Client: My target is a DUF2158 domain-containing protein from Dyadobacter sp. CECT 9275, and I have a 91-residue minibinder for it.

The target sequence is: MKVPNTFPRNYSNPEWCPIQIYRKGDTIVLKLNKYHVPLSPGAGNAMESEDHPILGKVILHFHPIANVVFVSLFGEVIRFNEDTCLN

The starting binder is: SYERAAKEALKTLERILNASPEGFSEKEKKEIMDYLRELLDKYAEKYKGKISKKDFDKVMDKFEKKYKNAIDPFDLRLIRLFFRYKFVKVN

A model of the two together, with the target as the first chain:
Amino acid sequence: MKVPNTFPRNYSNPEWCPIQIYRKGDTIVLKLNKYHVPLSPGAGNAMESEDHPILGKVILHFHPIANVVFVSLFGEVIRFNEDTCLN
Amino acid sequence: SYERAAKEALKTLERILNASPEGFSEKEKKEIMDYLRELLDKYAEKYKGKISKKDFDKVMDKFEKKYKNAIDPFDLRLIRLFFRYKFVKVN
């Protein structure tokens, strides 16, 4: 899947908190627990932040096919699967 | 050096505590920061800013056990991730 065009979208990882990607006006924002991180387009299917005072530079990479996003945080890449909330 | 890395890492810990919606008093923040510093200092003479993964995991397991009910679980993971980034030797 490319960068999604419908929002909000929810993802989870069993060892981390759930995350949400949402739109605020023209800006895409990552909600990572209590932290709200504005994103802009990066290379390819990626979105990236400016330096966040606590989180540093955050990069989201959307998987081209699966409903998965990868979050890069302090040199660690964390996989989040999209929640299936059809009902 | 260890001292500089520790000061920088504890500043980030302070920022995390400052961002808590529950709010920590200055006394509580100092106690939390001092405890983690005390745990890290056990390895200070052996390191020029890096510790083994095994020793690091011991430090963070103790820290998290003490603060599991006071610090949000996400922040505990963030603290471990950032401190691992700062202090753990790469294999």

What is the site like?

Consultant: Target strands supply the nonpolar W16, C17, L32, Y35 and L73, and loops add I54, L55 and F74. The target also offers charges at E15, K34 and E76. The binder engages mainly through helix 4, with help from helix 1. Both chains have an F74, so I specify which I mean. All structures and binding outcomes here are computational estimates, and none is measured.

Client: Call the best design so far the template. The first candidate makes two replacements in the starting binder, S52→F and R77→K. S52 is in a loop with no lasting target contact. R77, in helix 4, hydrogen-bonds to the backbone of target E15 and lies against E15 and W16. What happens?

Consultant: Predicted binding is improved, and both replacements enter the template. K77 keeps the hydrogen bond and the contact with target W16, while F52 finds no steady partner. The contacts don't explain the gain or show which replacement supplies it.

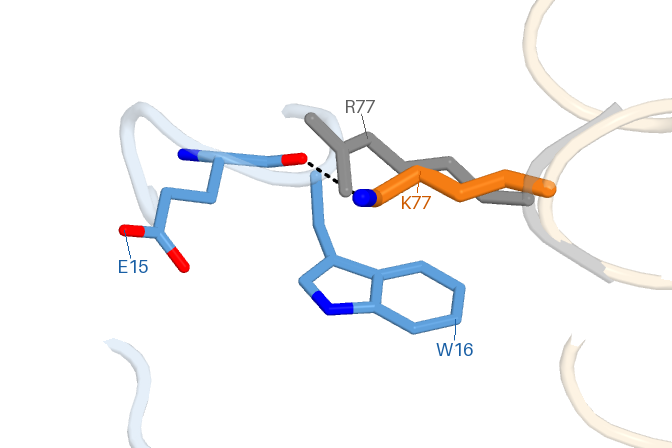
R77→K beside target E15 and W16, with the old side chain gray, the new one orange and target residues blue. Throughout, dashed lines are the polar contacts of just the one model drawn; the text goes by what most predictions agree on, which may be fewer bonds.

Client: What about R15→V with Y85→M? R15, in helix 1, rests on target P53 and I54 and hydrogen-bonds to the P53 backbone. Y85, in helix 4, touches target F74 and G75.

Consultant: This pair reduces predicted binding, so the template stays. V15 reaches only target I54, and M85 only target F74. Valine's short side chain cannot donate a hydrogen bond, which may contribute, but either replacement could be responsible.

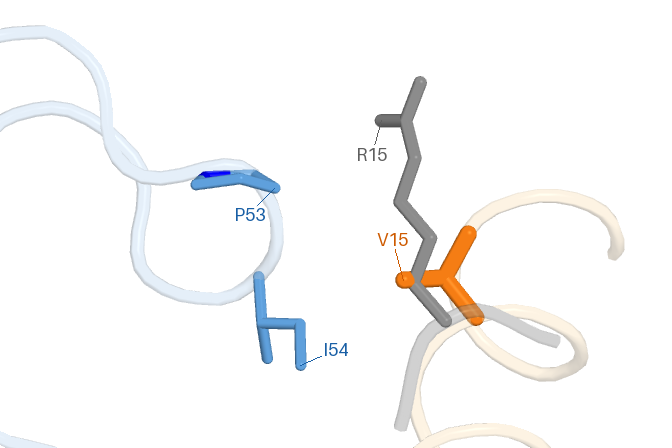
R15→V with target P53 and I54.

Client: R84, in helix 4, forms a salt bridge with target E76. How does R84→Q fare?

Consultant: Predicted binding is essentially unchanged, and the template keeps arginine. The neutral glutamine loses the bridge and has no stable contact in its place. That suggests the charge pair contributes little, as is common when water competes for both partners.

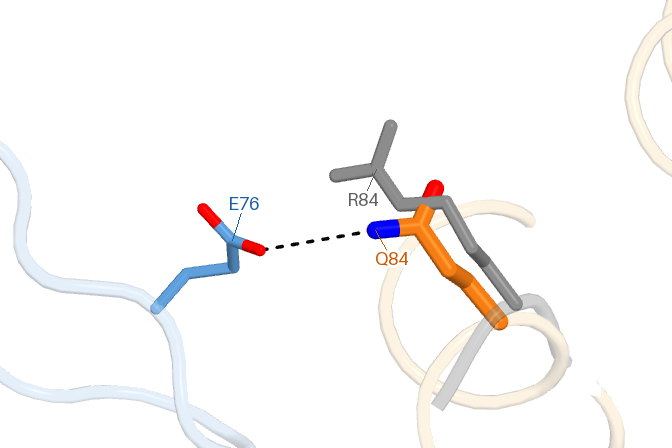
R84→Q with target E76.

Client: And L78→M? This helix 4 leucine sits against target Y35, L55 and F74.

Consultant: Predicted binding is reduced, so leucine stays. Methionine still meets target L55 and F74 but loses Y35. Both side chains are nonpolar, so shape probably matters: branched leucine may fill this space better than a flexible, unbranched chain.

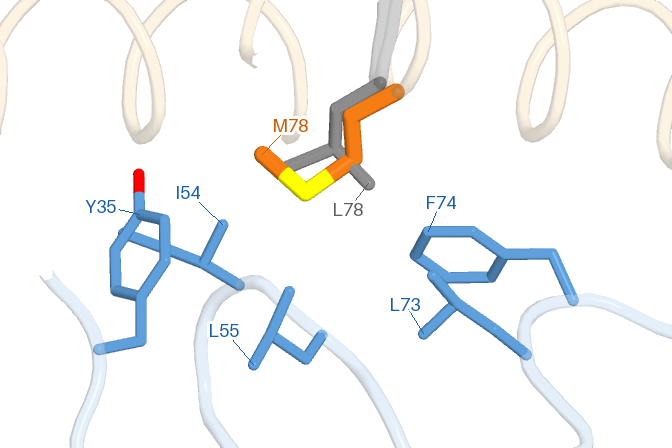
L78→M among target Y35, I54, L55, L73 and F74.

Client: Another candidate combines T12→I, S20→A and F74→M. T12 in helix 1 grazes target I54, and S20 in a loop grazes target K34. Binder F74, in helix 4, nestles among target W16, C17, L32, N33 and Y35.

Consultant: Predicted binding is greatly reduced, and none is kept. M74 touches only target N33, with a backbone hydrogen bond. I12 meets target F74, and A20 has no steady contact. Binder R15 also leaves target I54, and R84 loses its bridge. I suspect the missing aromatic ring, though this candidate doesn't isolate it.

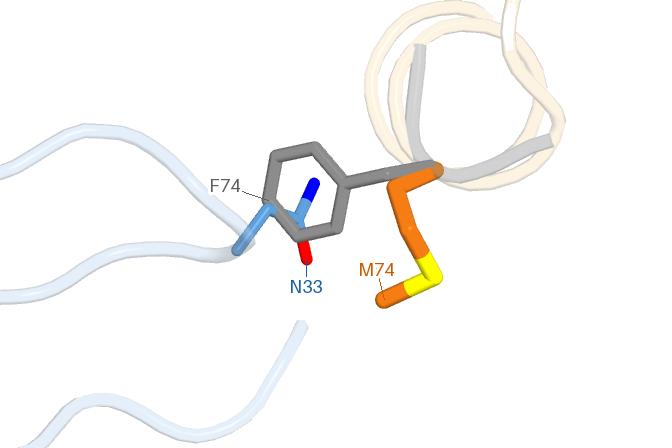
F74→M near target N33, with the old binder laid onto the new pose.

Client: Suppose we pair I16→W with R84→H. I16, in helix 1, leans on target I54, while R84 pairs with target E76.

Consultant: The result is sharply reduced predicted binding, and the template stands. The new tryptophan touches target I54 and F74, while H84 has no lasting partner. Binder D72 gains a bridge to target K34, but R15 loses target I54 and L78 loses target F74. Since glutamine is tolerated at binder position 84, the bulky tryptophan displacing its neighbours seems the likelier cause.

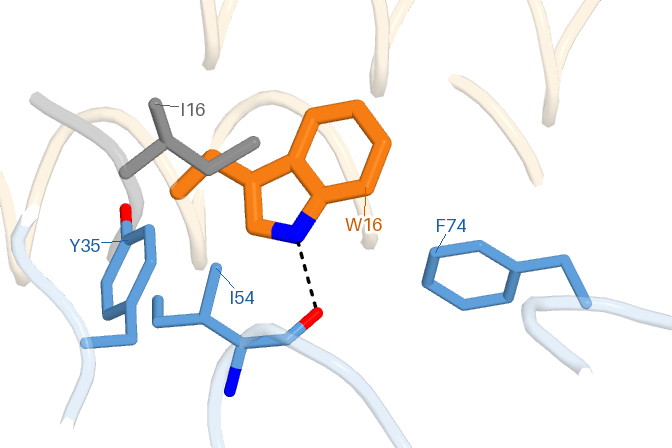
I16→W with target Y35, I54 and F74.

Client: What does Y85→H do alone, given that the tyrosine lies against target F74 and G75?

Consultant: It leaves predicted binding about the same, and Y85 remains. Histidine stays against target F74 and hydrogen-bonds to its backbone, but gives up G75. The new bond may offset the lost packing, or this position may simply be tolerant.

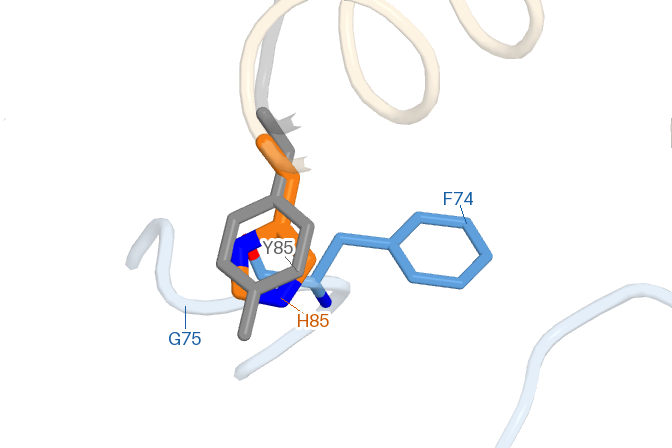
Y85→H beside target F74 and G75.

Client: Consider F74→A, K77→R and Y85→N together. Binder F74 occupies the pocket around target W16 and Y35, K77 contacts target W16 and the E15 backbone, and Y85 meets target F74 and G75.

Consultant: Together they greatly reduce predicted binding and are set aside. A74 reaches only target N33, R77 keeps W16 without the E15 bond, and N85 touches target F74 and bonds to its backbone. Binder L78 shifts from target F74 to W16 and L32, D72 bonds to target N33, and R15 loses target I54. Plausibly, the interface rearranges around the space that alanine leaves empty, although the other replacements may contribute.

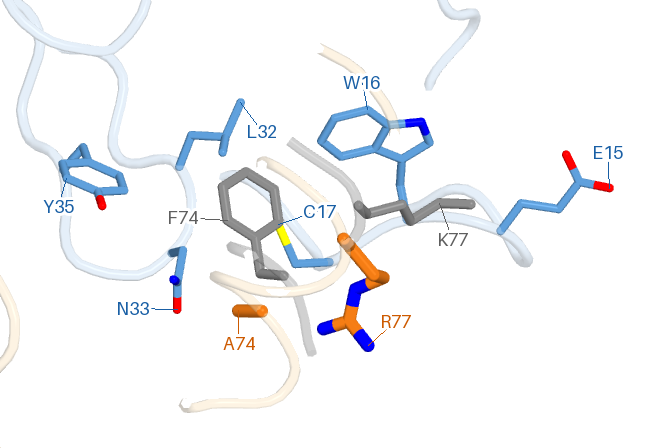
F74→A and K77→R with target E15, W16, C17, L32, N33 and Y35.

Client: D72, in a binder loop near helix 4, only brushes target N33 and K34. What comes of D72→E?

Consultant: Predicted binding is improved, and E72 joins the template. It forms a salt bridge with target K34. Glutamate carries the same charge on a side chain one carbon longer, which probably brings it within comfortable reach of the lysine.

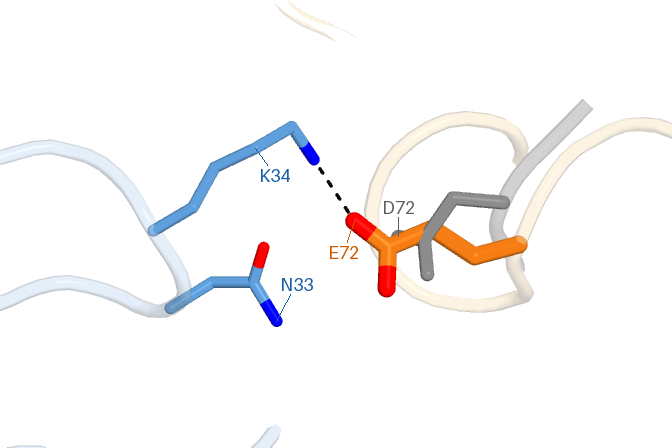
D72→E with target N33 and K34.

Client: How about F74→W with R84→N? The binder's phenylalanine contacts target W16, C17, L32, N33 and Y35, and its arginine bridges to target E76.

Consultant: Here predicted binding is reduced, and neither is adopted. W74 keeps target W16, C17 and N33 but misses L32 and Y35. N84 loses the bridge, while E72 adds a hydrogen bond to target N33. The larger ring may fit the pocket poorly, though its effect isn't separated from that of N84.

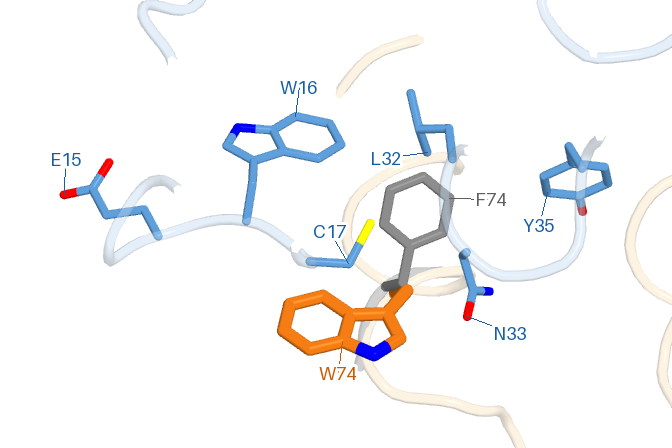
F74→W among target E15, W16, C17, L32, N33 and Y35.

Client: Take T12→I, L81→A and F82→L. T12 skims target I54. In helix 4, L81 contacts target W16, L73, F74 and E76, and F82 rests on target F74.

Consultant: This combination improves predicted binding, so all three go into the template. I12 settles against target I54, A81 touches only target W16, and L82 keeps target F74. Binder Y85 gains contact with target G75. Isoleucine may suit its nonpolar partner better than threonine does, and smaller side chains may let helix 4 sit more easily, but no single replacement can take the credit.

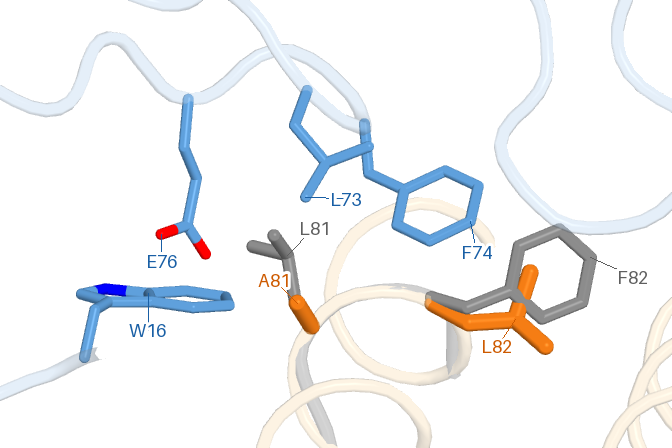
L81→A and F82→L with target W16, L73, F74 and E76.

Client: What follows from I16→P and F74→Y? I16 contacts target I54, and binder F74 fills its pocket by target W16 and Y35.

Consultant: Predicted binding is severely reduced, and the template is retained. No reliable bound arrangement emerges, so I can't describe new contacts. Proline could disrupt helix 1, and tyrosine's hydroxyl could be hard to accommodate in the pocket.

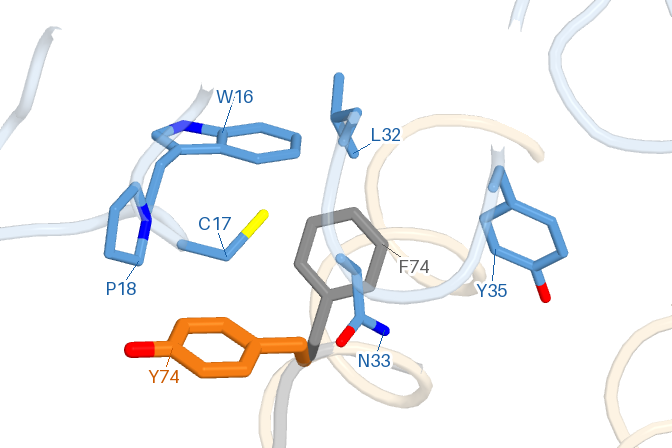
F74→Y with target W16, C17, P18, L32, N33 and Y35.

Client: In this template, K77 lies against target E15 and W16 and hydrogen-bonds to the E15 backbone. What about K77→H?

Consultant: Histidine reduces predicted binding, so lysine stays. H77 makes the same contacts, which leaves the result unexplained by them. One possibility is that a mostly neutral histidine complements the acidic target E15 less well than a positive lysine.

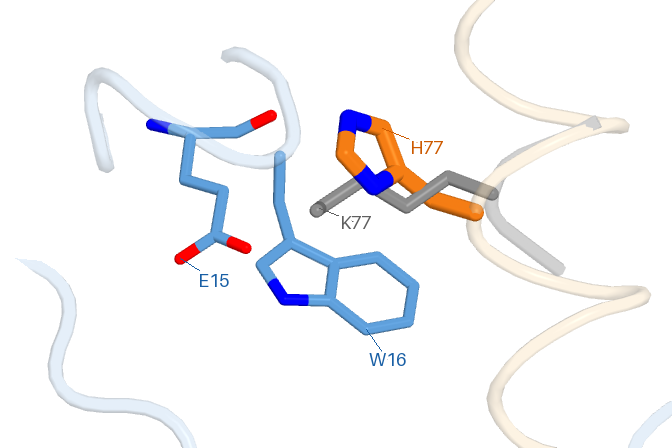
K77→H beside target E15 and W16.

Client: D75, in helix 4, has a salt bridge to target K34. How does D75→Y turn out?

Consultant: Predicted binding is greatly reduced, and aspartate is kept. Y75 lies against target Y35 and hydrogen-bonds to it, while binder A19 gains a backbone hydrogen bond with target K34 and A81 reaches target E76. However, neither binder position 75 nor E72 now bridges to K34, and I12 and I16 both leave target I54. Swapping a small acid for a large ring seems to disturb both the charge pairing and the seating of helix 1.

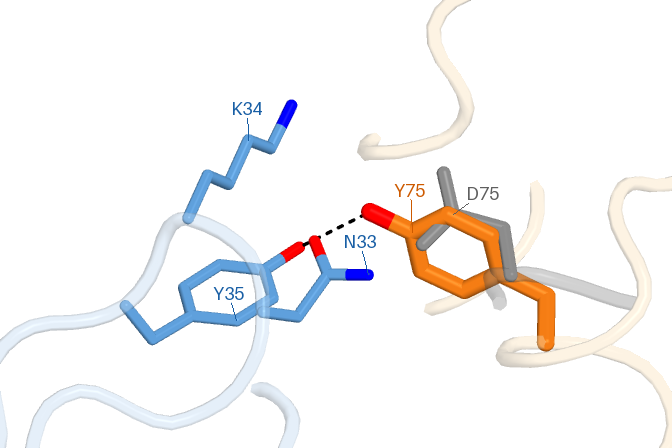
D75→Y with target N33, K34 and Y35.

Client: And D75→A, K77→R and A81→V? At present, D75 pairs with target K34, K77 meets target E15 and W16, and A81 touches W16 too.

Consultant: That candidate has strongly reduced predicted binding and is dropped. Its placement on the target is too uncertain to assign contacts. Losing the acid is a plausible cause, but the arginine or the valine, which is less suited to helices than alanine, could share the blame.

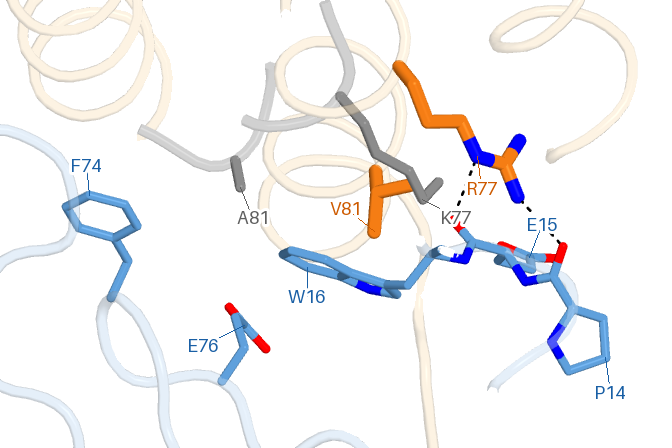
K77→R and A81→V with target P14, E15, W16, F74 and E76.

Client: What if the binder's aspartate that bridges to target K34 becomes glutamate, D75→E?

Consultant: Predicted binding is reduced, so D75 remains. E75 still bridges to target K34, and binder A19 gains a backbone hydrogen bond with that lysine, but E72 loses its bridge. The extra length probably spoils an arrangement in which both binder acids share the lysine. The same replacement thus has opposite effects at positions 72 and 75.

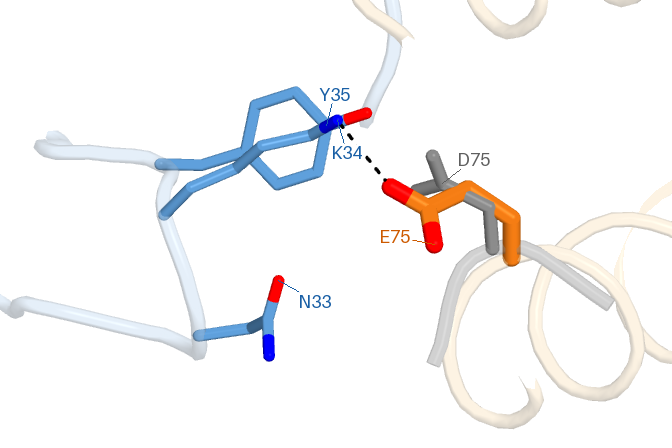
D75→E with target N33, K34 and Y35.

Client: E45, in binder helix 2, makes no persistent contact with the target. What does E45→P do?

Consultant: There is no appreciable change in predicted binding, and the template keeps E45. Proline makes no steady contact either, so distance from the site likely explains the result. It doesn't establish that a helical proline is harmless to folding.

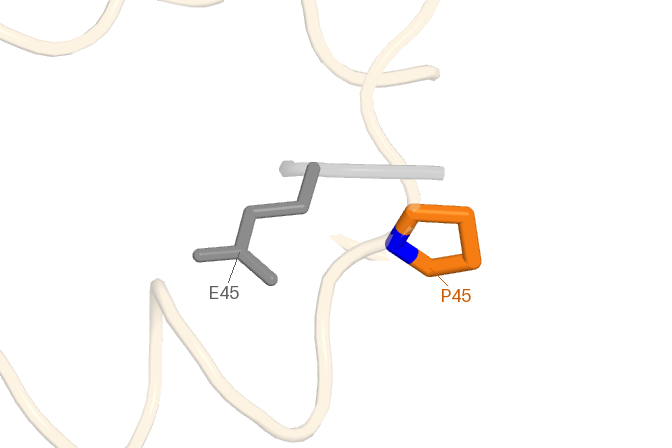
E45→P, with the old binder laid onto the new pose and no target residue close enough to draw.

Client: How does L78→M fare on the current template? The leucine still contacts target Y35, L55 and F74.

Consultant: This time predicted binding is greatly reduced, and leucine again stays. M78 keeps target Y35 and L55 but loses target F74, and binder R15 no longer rests on target P53. On each template methionine gives up part of the patch, which suggests that leucine's shape is better at spanning it.

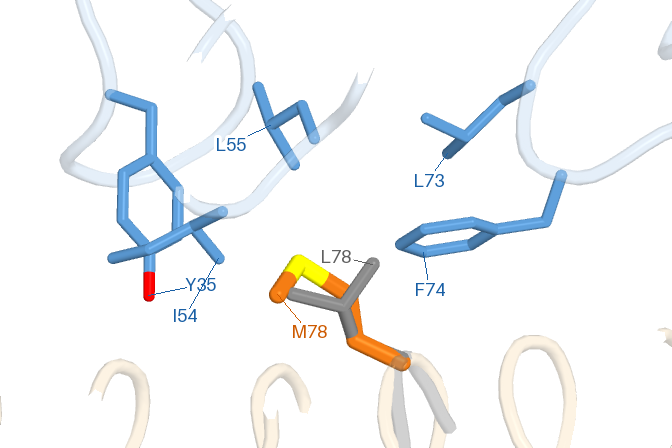
L78→M among target Y35, I54, L55, L73 and F74.

Client: And F74→Y by itself? The binder's ring sits among target W16, C17, L32, N33 and Y35.

Consultant: It sharply reduces predicted binding, so phenylalanine is retained. Y74 touches target C17, P18 and N33, losing W16, L32 and Y35, while binder D75 gains a hydrogen bond to N33. The added hydroxyl is the only difference, so its bulk or polarity probably pushes the ring out of this largely nonpolar pocket.

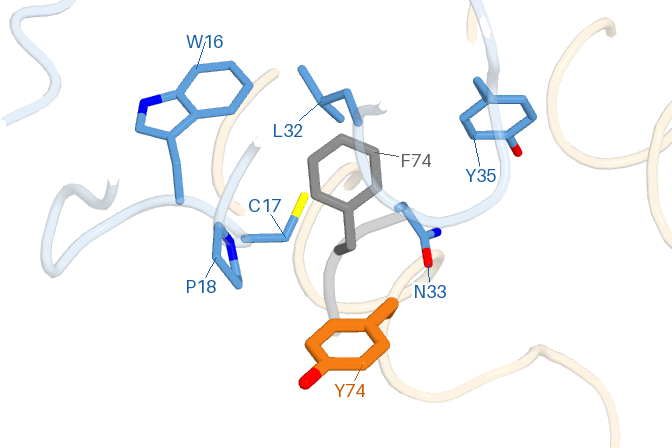
F74→Y among target W16, C17, P18, L32, N33 and Y35.

Client: Which design comes out best overall?

Consultant: It is the template carrying T12→I, S52→F, D72→E, R77→K, L81→A and F82→L. Its predicted binding is greatly improved over the start, and its interface is modelled with confidence.

Its sequence is: SYERAAKEALKILERILNASPEGFSEKEKKEIMDYLRELLDKYAEKYKGKIFKKDFDKVMDKFEKKYKNAIEPFDLKLIRALFRYKFVKVN

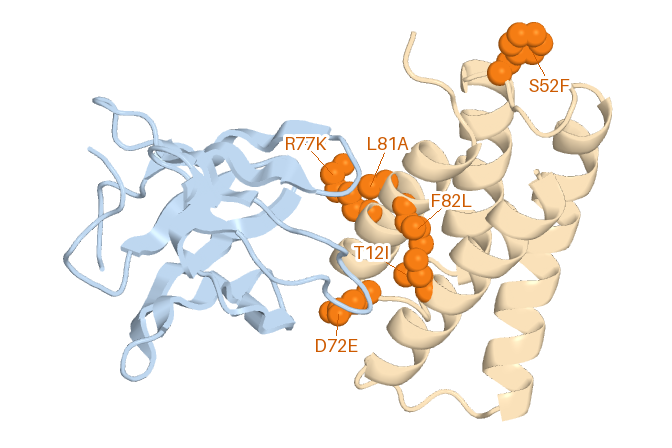
The whole final complex, with the target pale blue, the binder pale orange and side chains that differ from the start as orange spheres.

Client: So what does this target want from a binder?

Consultant: The predictions favor closely fitted nonpolar side chains on helix 4: phenylalanine at binder position 74 for the pocket around target W16, L32 and Y35, and leucine at 78 across target Y35, L55 and F74. They also favor acids of particular lengths around target K34, glutamate at 72 and aspartate at 75, and lysine over histidine at 77 beside target E15.

In helix 1, I12, R15 and I16 cover target I54, although no candidate changes any of them alone. Binder I12, A81 and L82 are favored as a group, while glutamine at 84 or histidine at 85 makes little difference.

The predictions argue against methionine at 78, a longer or uncharged residue at 75, and tyrosine at 74. Other departures from phenylalanine at 74, and tryptophan or proline at binder position 16, also look best avoided, though that evidence comes from combined replacements.